Editing an antibody against disease resistance RPP8-like protein 2

The target is disease resistance RPP8-like protein 2 from fabids, possibly just one domain of it: MPELEKLSKLKSLYFFSGSYTGKTMVCSMGGFAQLEVLKFWMLHELEEWIVEEQAMRRLKKLEIRSCKNLKVSTGLKHLKTIRELKVKDMPVEFTKAINEIIPF

The starting antibody Fv, numbered sequentially along its heavy and light chains: VH: EVQLVESGGGVVQPGGSLRLSCVASGFTVSDYDMNWVRQAPGKGLEWVAFVRGDGNKKYYAESVRGRFTISRDDSKNTVFLQMDSLRPEDTAIYYCAKDITIFIDDRPIYVINHWGQGTLVTVSS VL: QSALTQPASVSGSPGQSITISCTGTSSVFGDNSNISWYRQHPGEAPKAIIFDVSFRASGISNRFSGSKFGNTASLTISGLQAEDEADYYCAAYTDDGRILFGGGTKVTVL

All structures and binding outcomes here are computed predictions, with no experiment behind them.

With heavy I100A and light F51E, is predicted binding tightened or loosened? Prediction: loosened, and by a lot. In the starting design, heavy I100 in CDR-H3 rests against target I82 and I102, while light F51, a framework residue, meets target N99, I102 and F104. The variant cannot be placed on the target with confidence. Shrinking one nonpolar side chain and charging the other probably strips the cover from a greasy patch, though the trial cannot divide the blame.

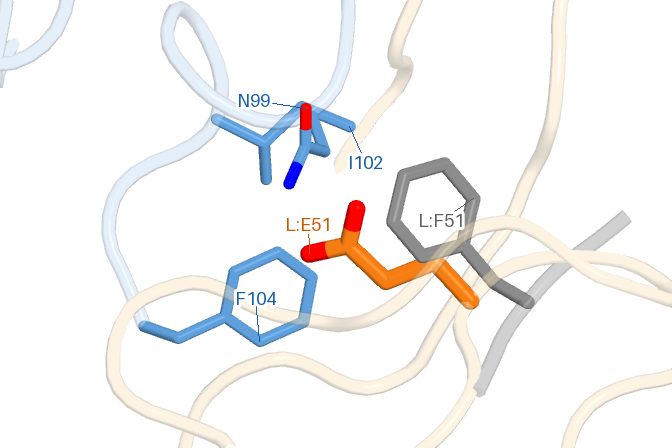
Light F51E laid onto the earlier design's pose near target N99, I102 and F104, with the old side chain gray, the new one orange and target residues blue. Throughout, dashed lines are the polar contacts of just the one model drawn; the text counts only contacts that most of the models share.

Would the heavy N113D variant be expected to bind better or worse than the baseline? Prediction: far worse. N113, in CDR-H3, hydrogen bonds to the backbone of target P103 and lies against target F104. With aspartate, no reliable pose emerges. The two side chains are nearly the same shape, but aspartate lacks the amide that can donate a hydrogen bond to a backbone carbonyl. It probably also puts a charge where little water can reach it.

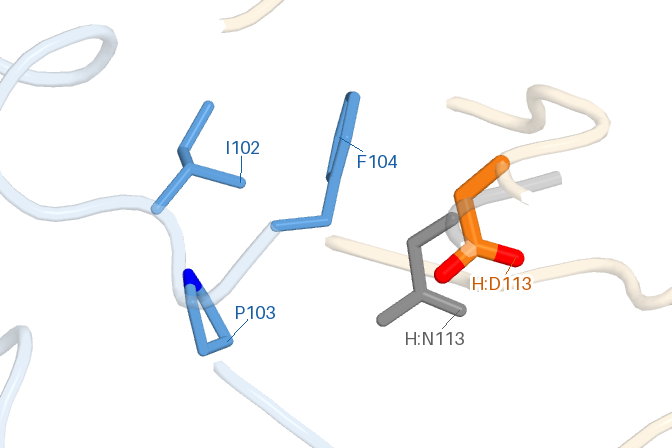
Heavy N113D beside target I102, P103 and F104.

Is modelled binding impaired by heavy I102L? Prediction: no, it's preserved. This CDR-H3 residue touches target L85 and I102 as either isoleucine or leucine, suggesting that the branch position matters little. Elsewhere, heavy D31 trades its salt bridge with target K60 for one with target R83. With no clear gain, the baseline stays.

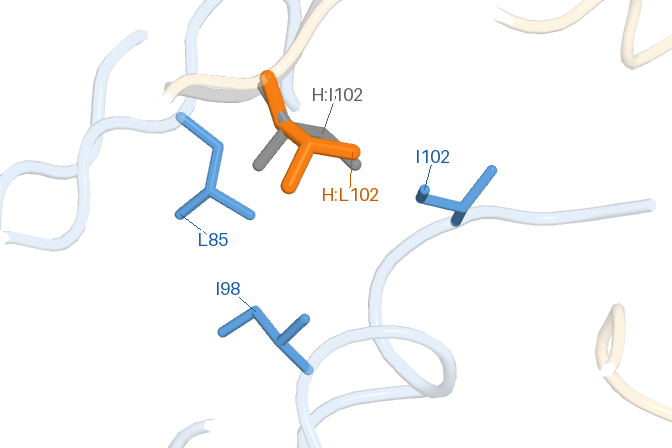
Heavy I102L among target L85, I98 and I102.

If heavy I104V were made, would you expect a stronger or weaker binder? Prediction: neither, comparable to before. I104 in CDR-H3 leans on the target helix at T95, whereas the shorter valine only grazes target V87 and T95. Heavy D31 again shifts toward target R83. Full contact with T95 seems dispensable, and the edit is set aside.

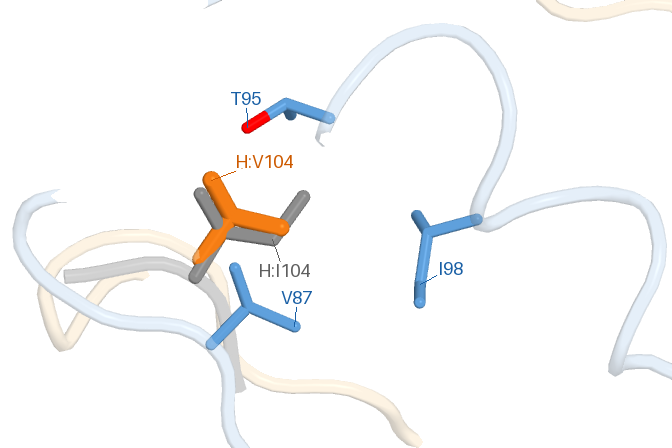
Heavy I104V near target V87, T95 and I98.

Which predicted bin does heavy D31R belong in: stronger binder, weaker binder or no change? Prediction: no change. D31 in CDR-H1 makes a salt bridge with target K60 and a backbone hydrogen bond to target R83. Arginine loses both and lies against R83, positive charge beside positive charge. Heavy Y32 and I100 also lose their packing on target I82, and heavy T101 its backbone bond to target L85. These contacts would suggest a penalty, so they don't explain the result. D31 stays.

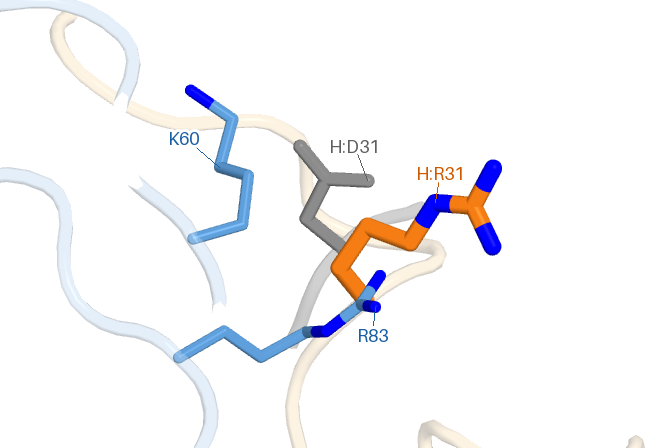
Heavy D31R with target K60 and R83.

Does light S33A tighten or loosen binding in the model? Prediction: it tightens it, by the look of it. Neither serine nor alanine at this CDR-L1 position keeps up any contact with the target. The one new contact is elsewhere, between heavy I104 and target V87. Removing the hydroxyl may let the nearby loops settle differently, but the contacts offer no direct explanation. Light S33A joins the baseline.

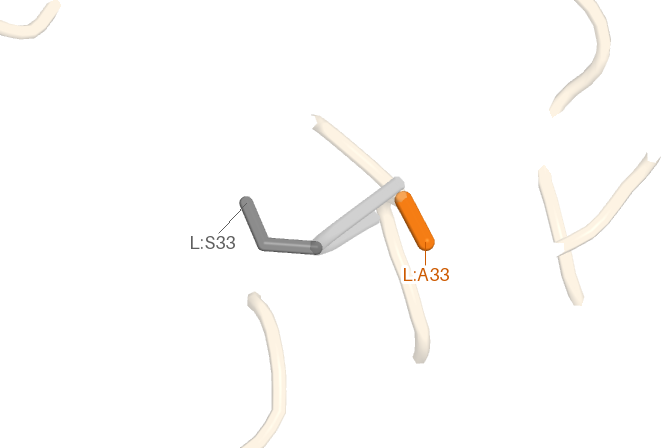
Light S33A, with no target residue close enough to draw.

Should the heavy I100F variant bind better or worse than the baseline in the model? Prediction: better. Phenylalanine keeps the isoleucine's contacts with target I82 and I102 and also reaches target P103. Nearby, heavy N113 now packs against target I102, and heavy H114 against target P103. A few contacts go, including the hydrogen bond from heavy Y32 to the backbone of target T81. The broad ring probably fills this nonpolar corner more completely, and heavy I100F is carried forward.

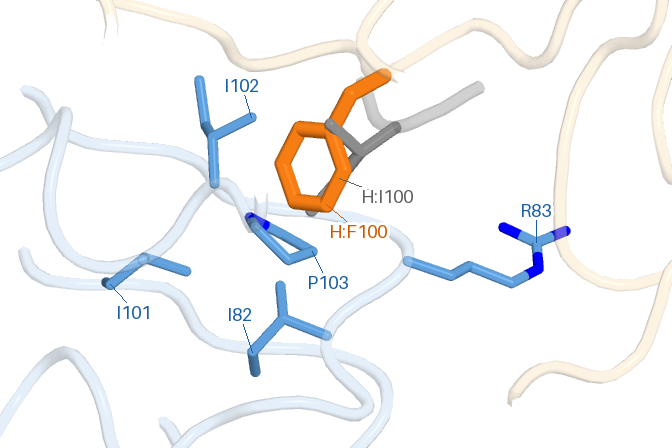
Heavy I100F among target I82, R83, I101, I102 and P103.

Is predicted binding impaired by heavy F100N? Prediction: yes, severely. The ring that spans target I82, I102 and P103 gives way to a small polar amide, and the model no longer finds a convincing bound arrangement. Since isoleucine also serves here, the likely requirement is nonpolar bulk, which asparagine cannot supply. F100 stays.

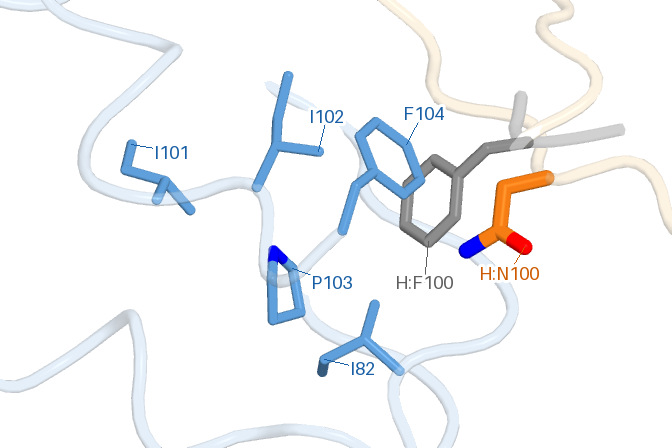
Heavy F100N near target I82, I101, I102, P103 and F104.

With heavy I104L and light R98L together, would you expect a stronger or weaker binder? Prediction: neither, much as before. Leucine at heavy 104 keeps the contact with target T95 and also touches target V87. Light 98, in CDR-L3, has no lasting contact with the target as either residue. A conservative swap and a change away from the interface seem to add little, and neither is kept.

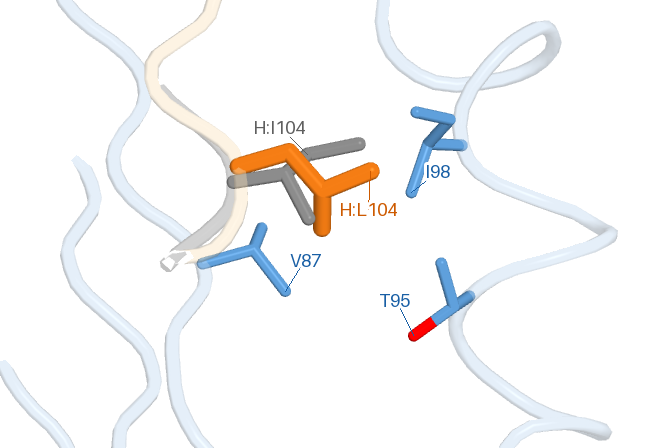
Heavy I104L beside target V87, T95 and I98.

Where does light R56K fall in the model: stronger binder, weaker binder or no change? Prediction: no change. This CDR-L2 residue hydrogen bonds to target N99 through its own backbone, and lysine does the same. A main-chain bond can easily survive the exchange of one long, positive side chain for another. The baseline keeps R56.

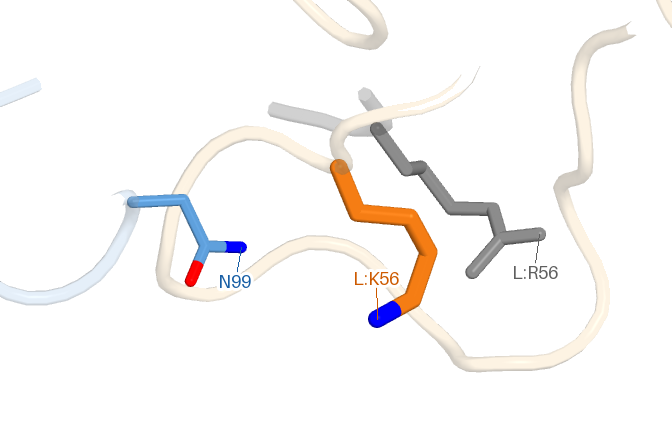
Light R56K next to target N99.

With heavy F100R and light F55Y, is modelled binding tightened or loosened? Prediction: loosened, it appears. Arginine at heavy 100 gives up the packing on target I82, I102 and P103, instead bonding to the P103 backbone and touching target F104. Heavy N113 moves its hydrogen bond from target P103 to F104, and heavy H114 loses target P103. In CDR-L2, light F55 only brushes target T95 and I98, while tyrosine sits against target T95 and K96. Losing the ring at heavy 100 is a plausible cause, given the asparagine result, but neither edit is tested alone. Both are dropped.

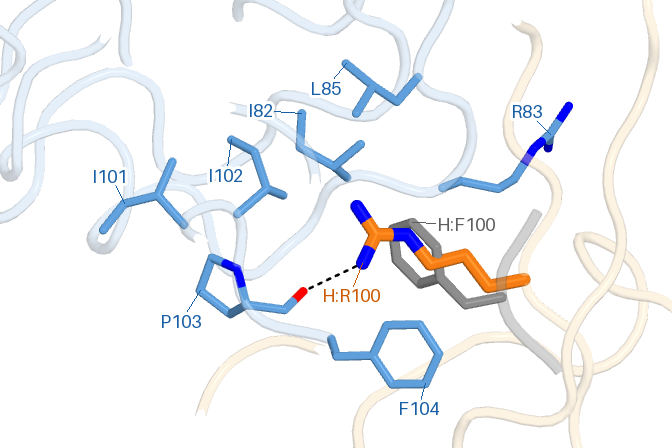
Heavy F100R with target I82, R83, L85, I101, I102, P103 and F104.

Would a variant with heavy Y32F and heavy F103E be expected to bind better or worse than the baseline? Prediction: better. In CDR-H1, phenylalanine at 32 still lies against target R83 but loses the tyrosine's hydrogen bond to the backbone of target I82. In CDR-H3, glutamate at 103 keeps the backbone bonds to target L85 and V87 and the packing on target K86. An acid may suit that lysine neighbor better than a ring does, although no salt bridge appears. The contacts don't settle the cause, and the credit belongs to the pair. Both enter the baseline.

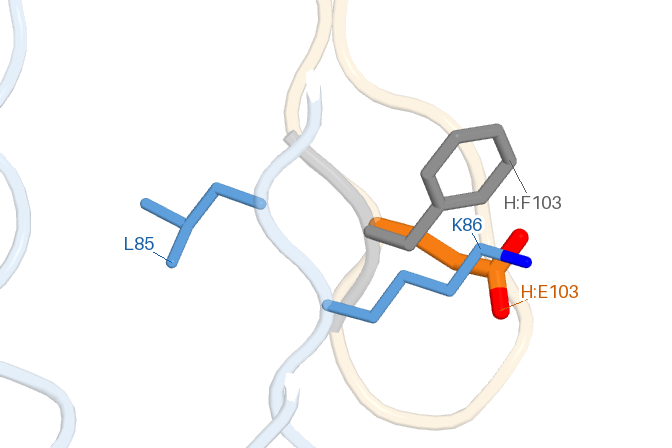
Heavy F103E alongside target L85 and K86.

Does heavy I104L, on its own in this baseline, impair predicted binding? Prediction: no, it holds steady. Isoleucine here touches target T95 and I98. Leucine touches target V87 and T95, while light F55 picks up target I98. This looks like an even exchange of nonpolar contacts, and I104 remains.

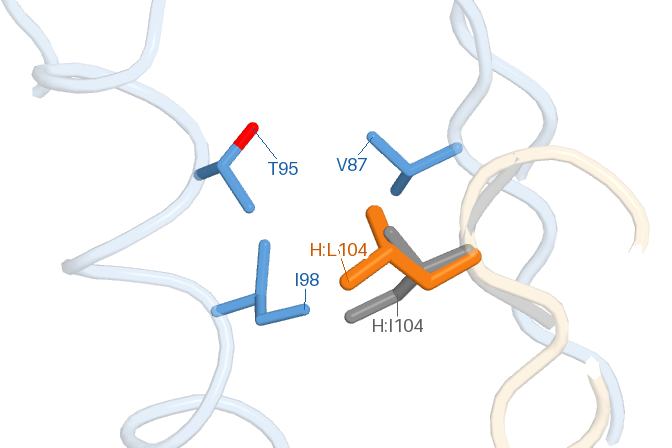
Heavy I104L with target V87, T95 and I98.

If heavy I102F and light F55M were made, would you expect a stronger or weaker binder? Prediction: neither, about the same. Phenylalanine at heavy 102 holds on to target L85 and I102 but loses target I98. Light 55 stays at the fringe, skimming target T95 and N99 as phenylalanine and target T95 and I98 as methionine. Neither edit appears to add useful packing, and the baseline is unchanged.

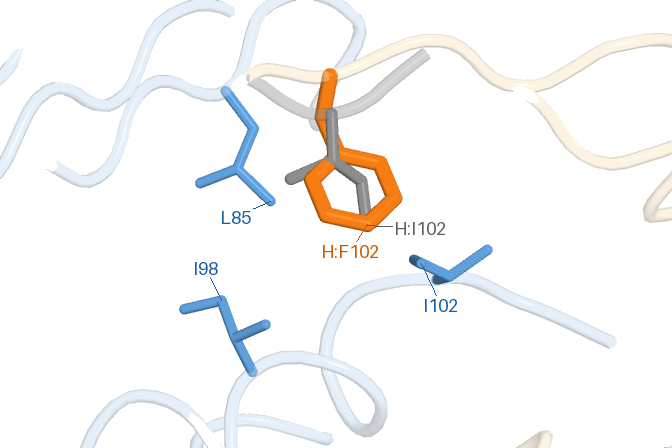
Heavy I102F near target L85, I98 and I102.

Sort heavy I102F alone by its predicted effect: stronger binder, weaker binder or no change? Prediction: no change. The ring again meets target L85 and I102 without target I98, and heavy N113 loses its contact with target I102. The site seems to accept several large nonpolar shapes without rewarding extra size, so isoleucine stays.

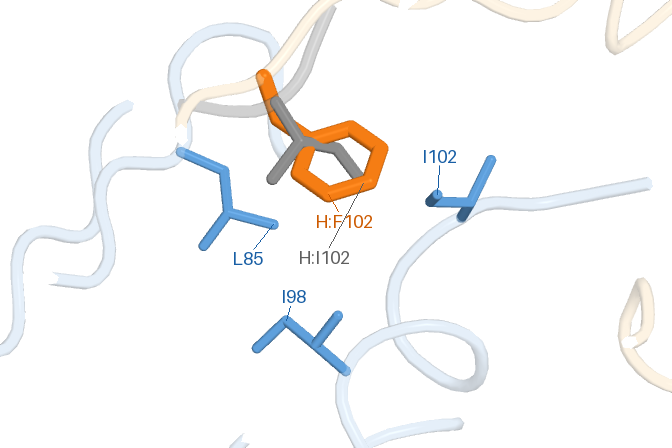
Heavy I102F beside target L85, I98 and I102.

With heavy F32W, is computed binding tightened or loosened? Prediction: seemingly neither. Tryptophan rests on target R83 just as phenylalanine does. Heavy F100 loses target I82, and heavy H114 swaps its packing on target P103 for a hydrogen bond to that residue's backbone. Either ring probably offers enough surface for the arginine, and F32 is retained.

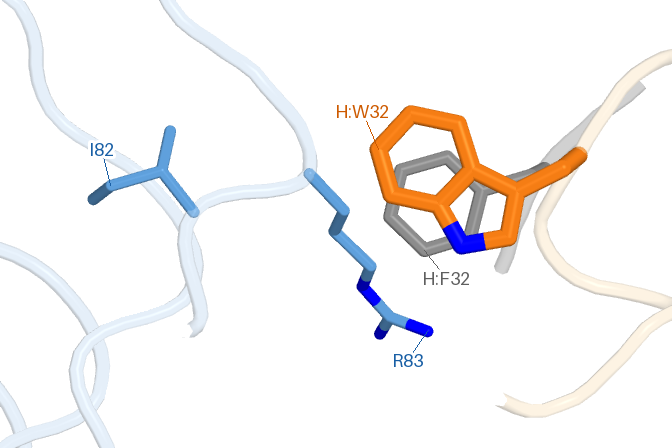
Heavy F32W near target I82 and R83.

Is the light A57P variant expected to bind better or worse than the baseline? Prediction: neither, about the same. A57 in CDR-L2 touches the ring of target F104, and so does proline. Both are compact and nonpolar, and proline's stiffer backbone brings no evident benefit. The edit is not kept.

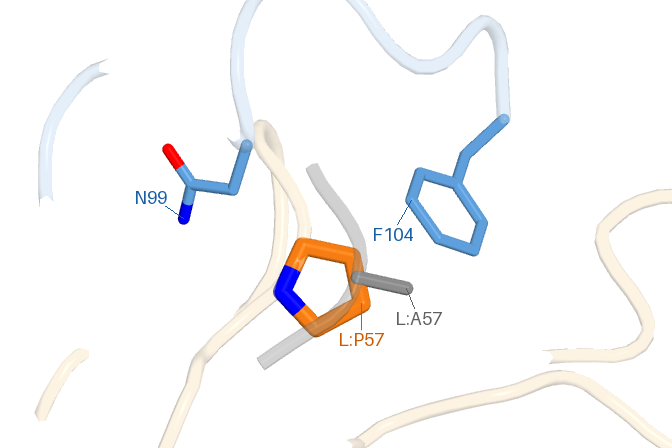
Light A57P with target N99 and F104.

Is modelled binding impaired by light F55M together with light A57P? Prediction: no, it's maintained. Methionine at 55 settles against target N99, where phenylalanine makes only glancing contact with target T95 and N99. Proline at 57 again keeps target F104. The closer contact at this edge seems to count for little, and the baseline stands.

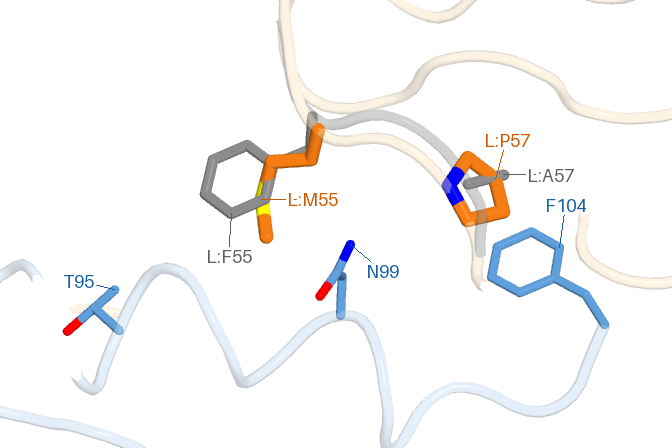
Light F55M and A57P near target T95, N99 and F104.

The best design overall carries light S33A with heavy I100F, Y32F and F103E, and its predicted interface is confident and far better than the starting one.

Its sequence is: VH: EVQLVESGGGVVQPGGSLRLSCVASGFTVSDFDMNWVRQAPGKGLEWVAFVRGDGNKKYYAESVRGRFTISRDDSKNTVFLQMDSLRPEDTAIYYCAKDFTIEIDDRPIYVINHWGQGTLVTVSS VL: QSALTQPASVSGSPGQSITISCTGTSSVFGDNANISWYRQHPGEAPKAIIFDVSFRASGISNRFSGSKFGNTASLTISGLQAEDEADYYCAAYTDDGRILFGGGTKVTVL

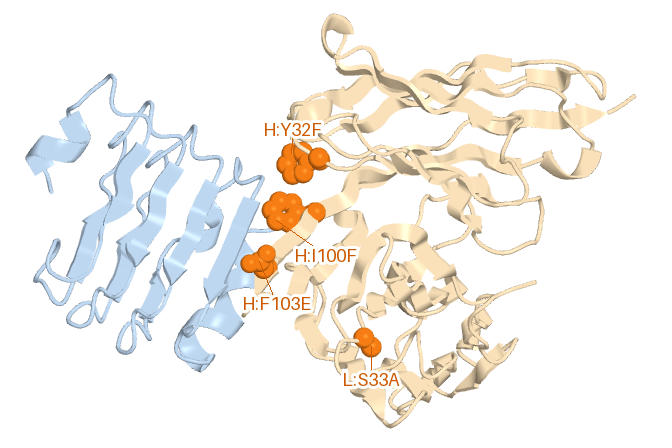
The whole final complex, with the target pale blue, the binder pale orange and side chains that differ from the start as orange spheres.

The predictions favor a binder that covers the nonpolar patch of target I82, I102, P103 and F104. Heavy 100 needs hydrophobic bulk, with phenylalanine preferred to isoleucine, and heavy N113 is best left able to donate a hydrogen bond to the backbone of target P103. Heavy V111 and H114 and light A48, F51 and A57 complete the enclosure of target F104, although of these only A57 is varied alone.

Along the target strand, the models favor CDR-H3 pairing backbone to backbone with target L85 and V87, through heavy E103 and D105. Heavy E103 lies against target K86, and heavy D106 forms a salt bridge with target K88. Heavy 102 and 104 accept each nonpolar side chain tried, and heavy 32 accommodates different aromatic rings against target R83. Heavy 31 and light 55 to 57 appear forgiving, while alanine is favored at light 33 for reasons the contacts leave open.

What the predictions disfavor is lost bulk or added charge around that nonpolar patch. Avoid asparagine at heavy 100 and aspartate at heavy 113, each sharply unfavorable alone. Be wary too of alanine or arginine at heavy 100 and glutamate at light 51, which appear only in paired edits that weaken predicted binding.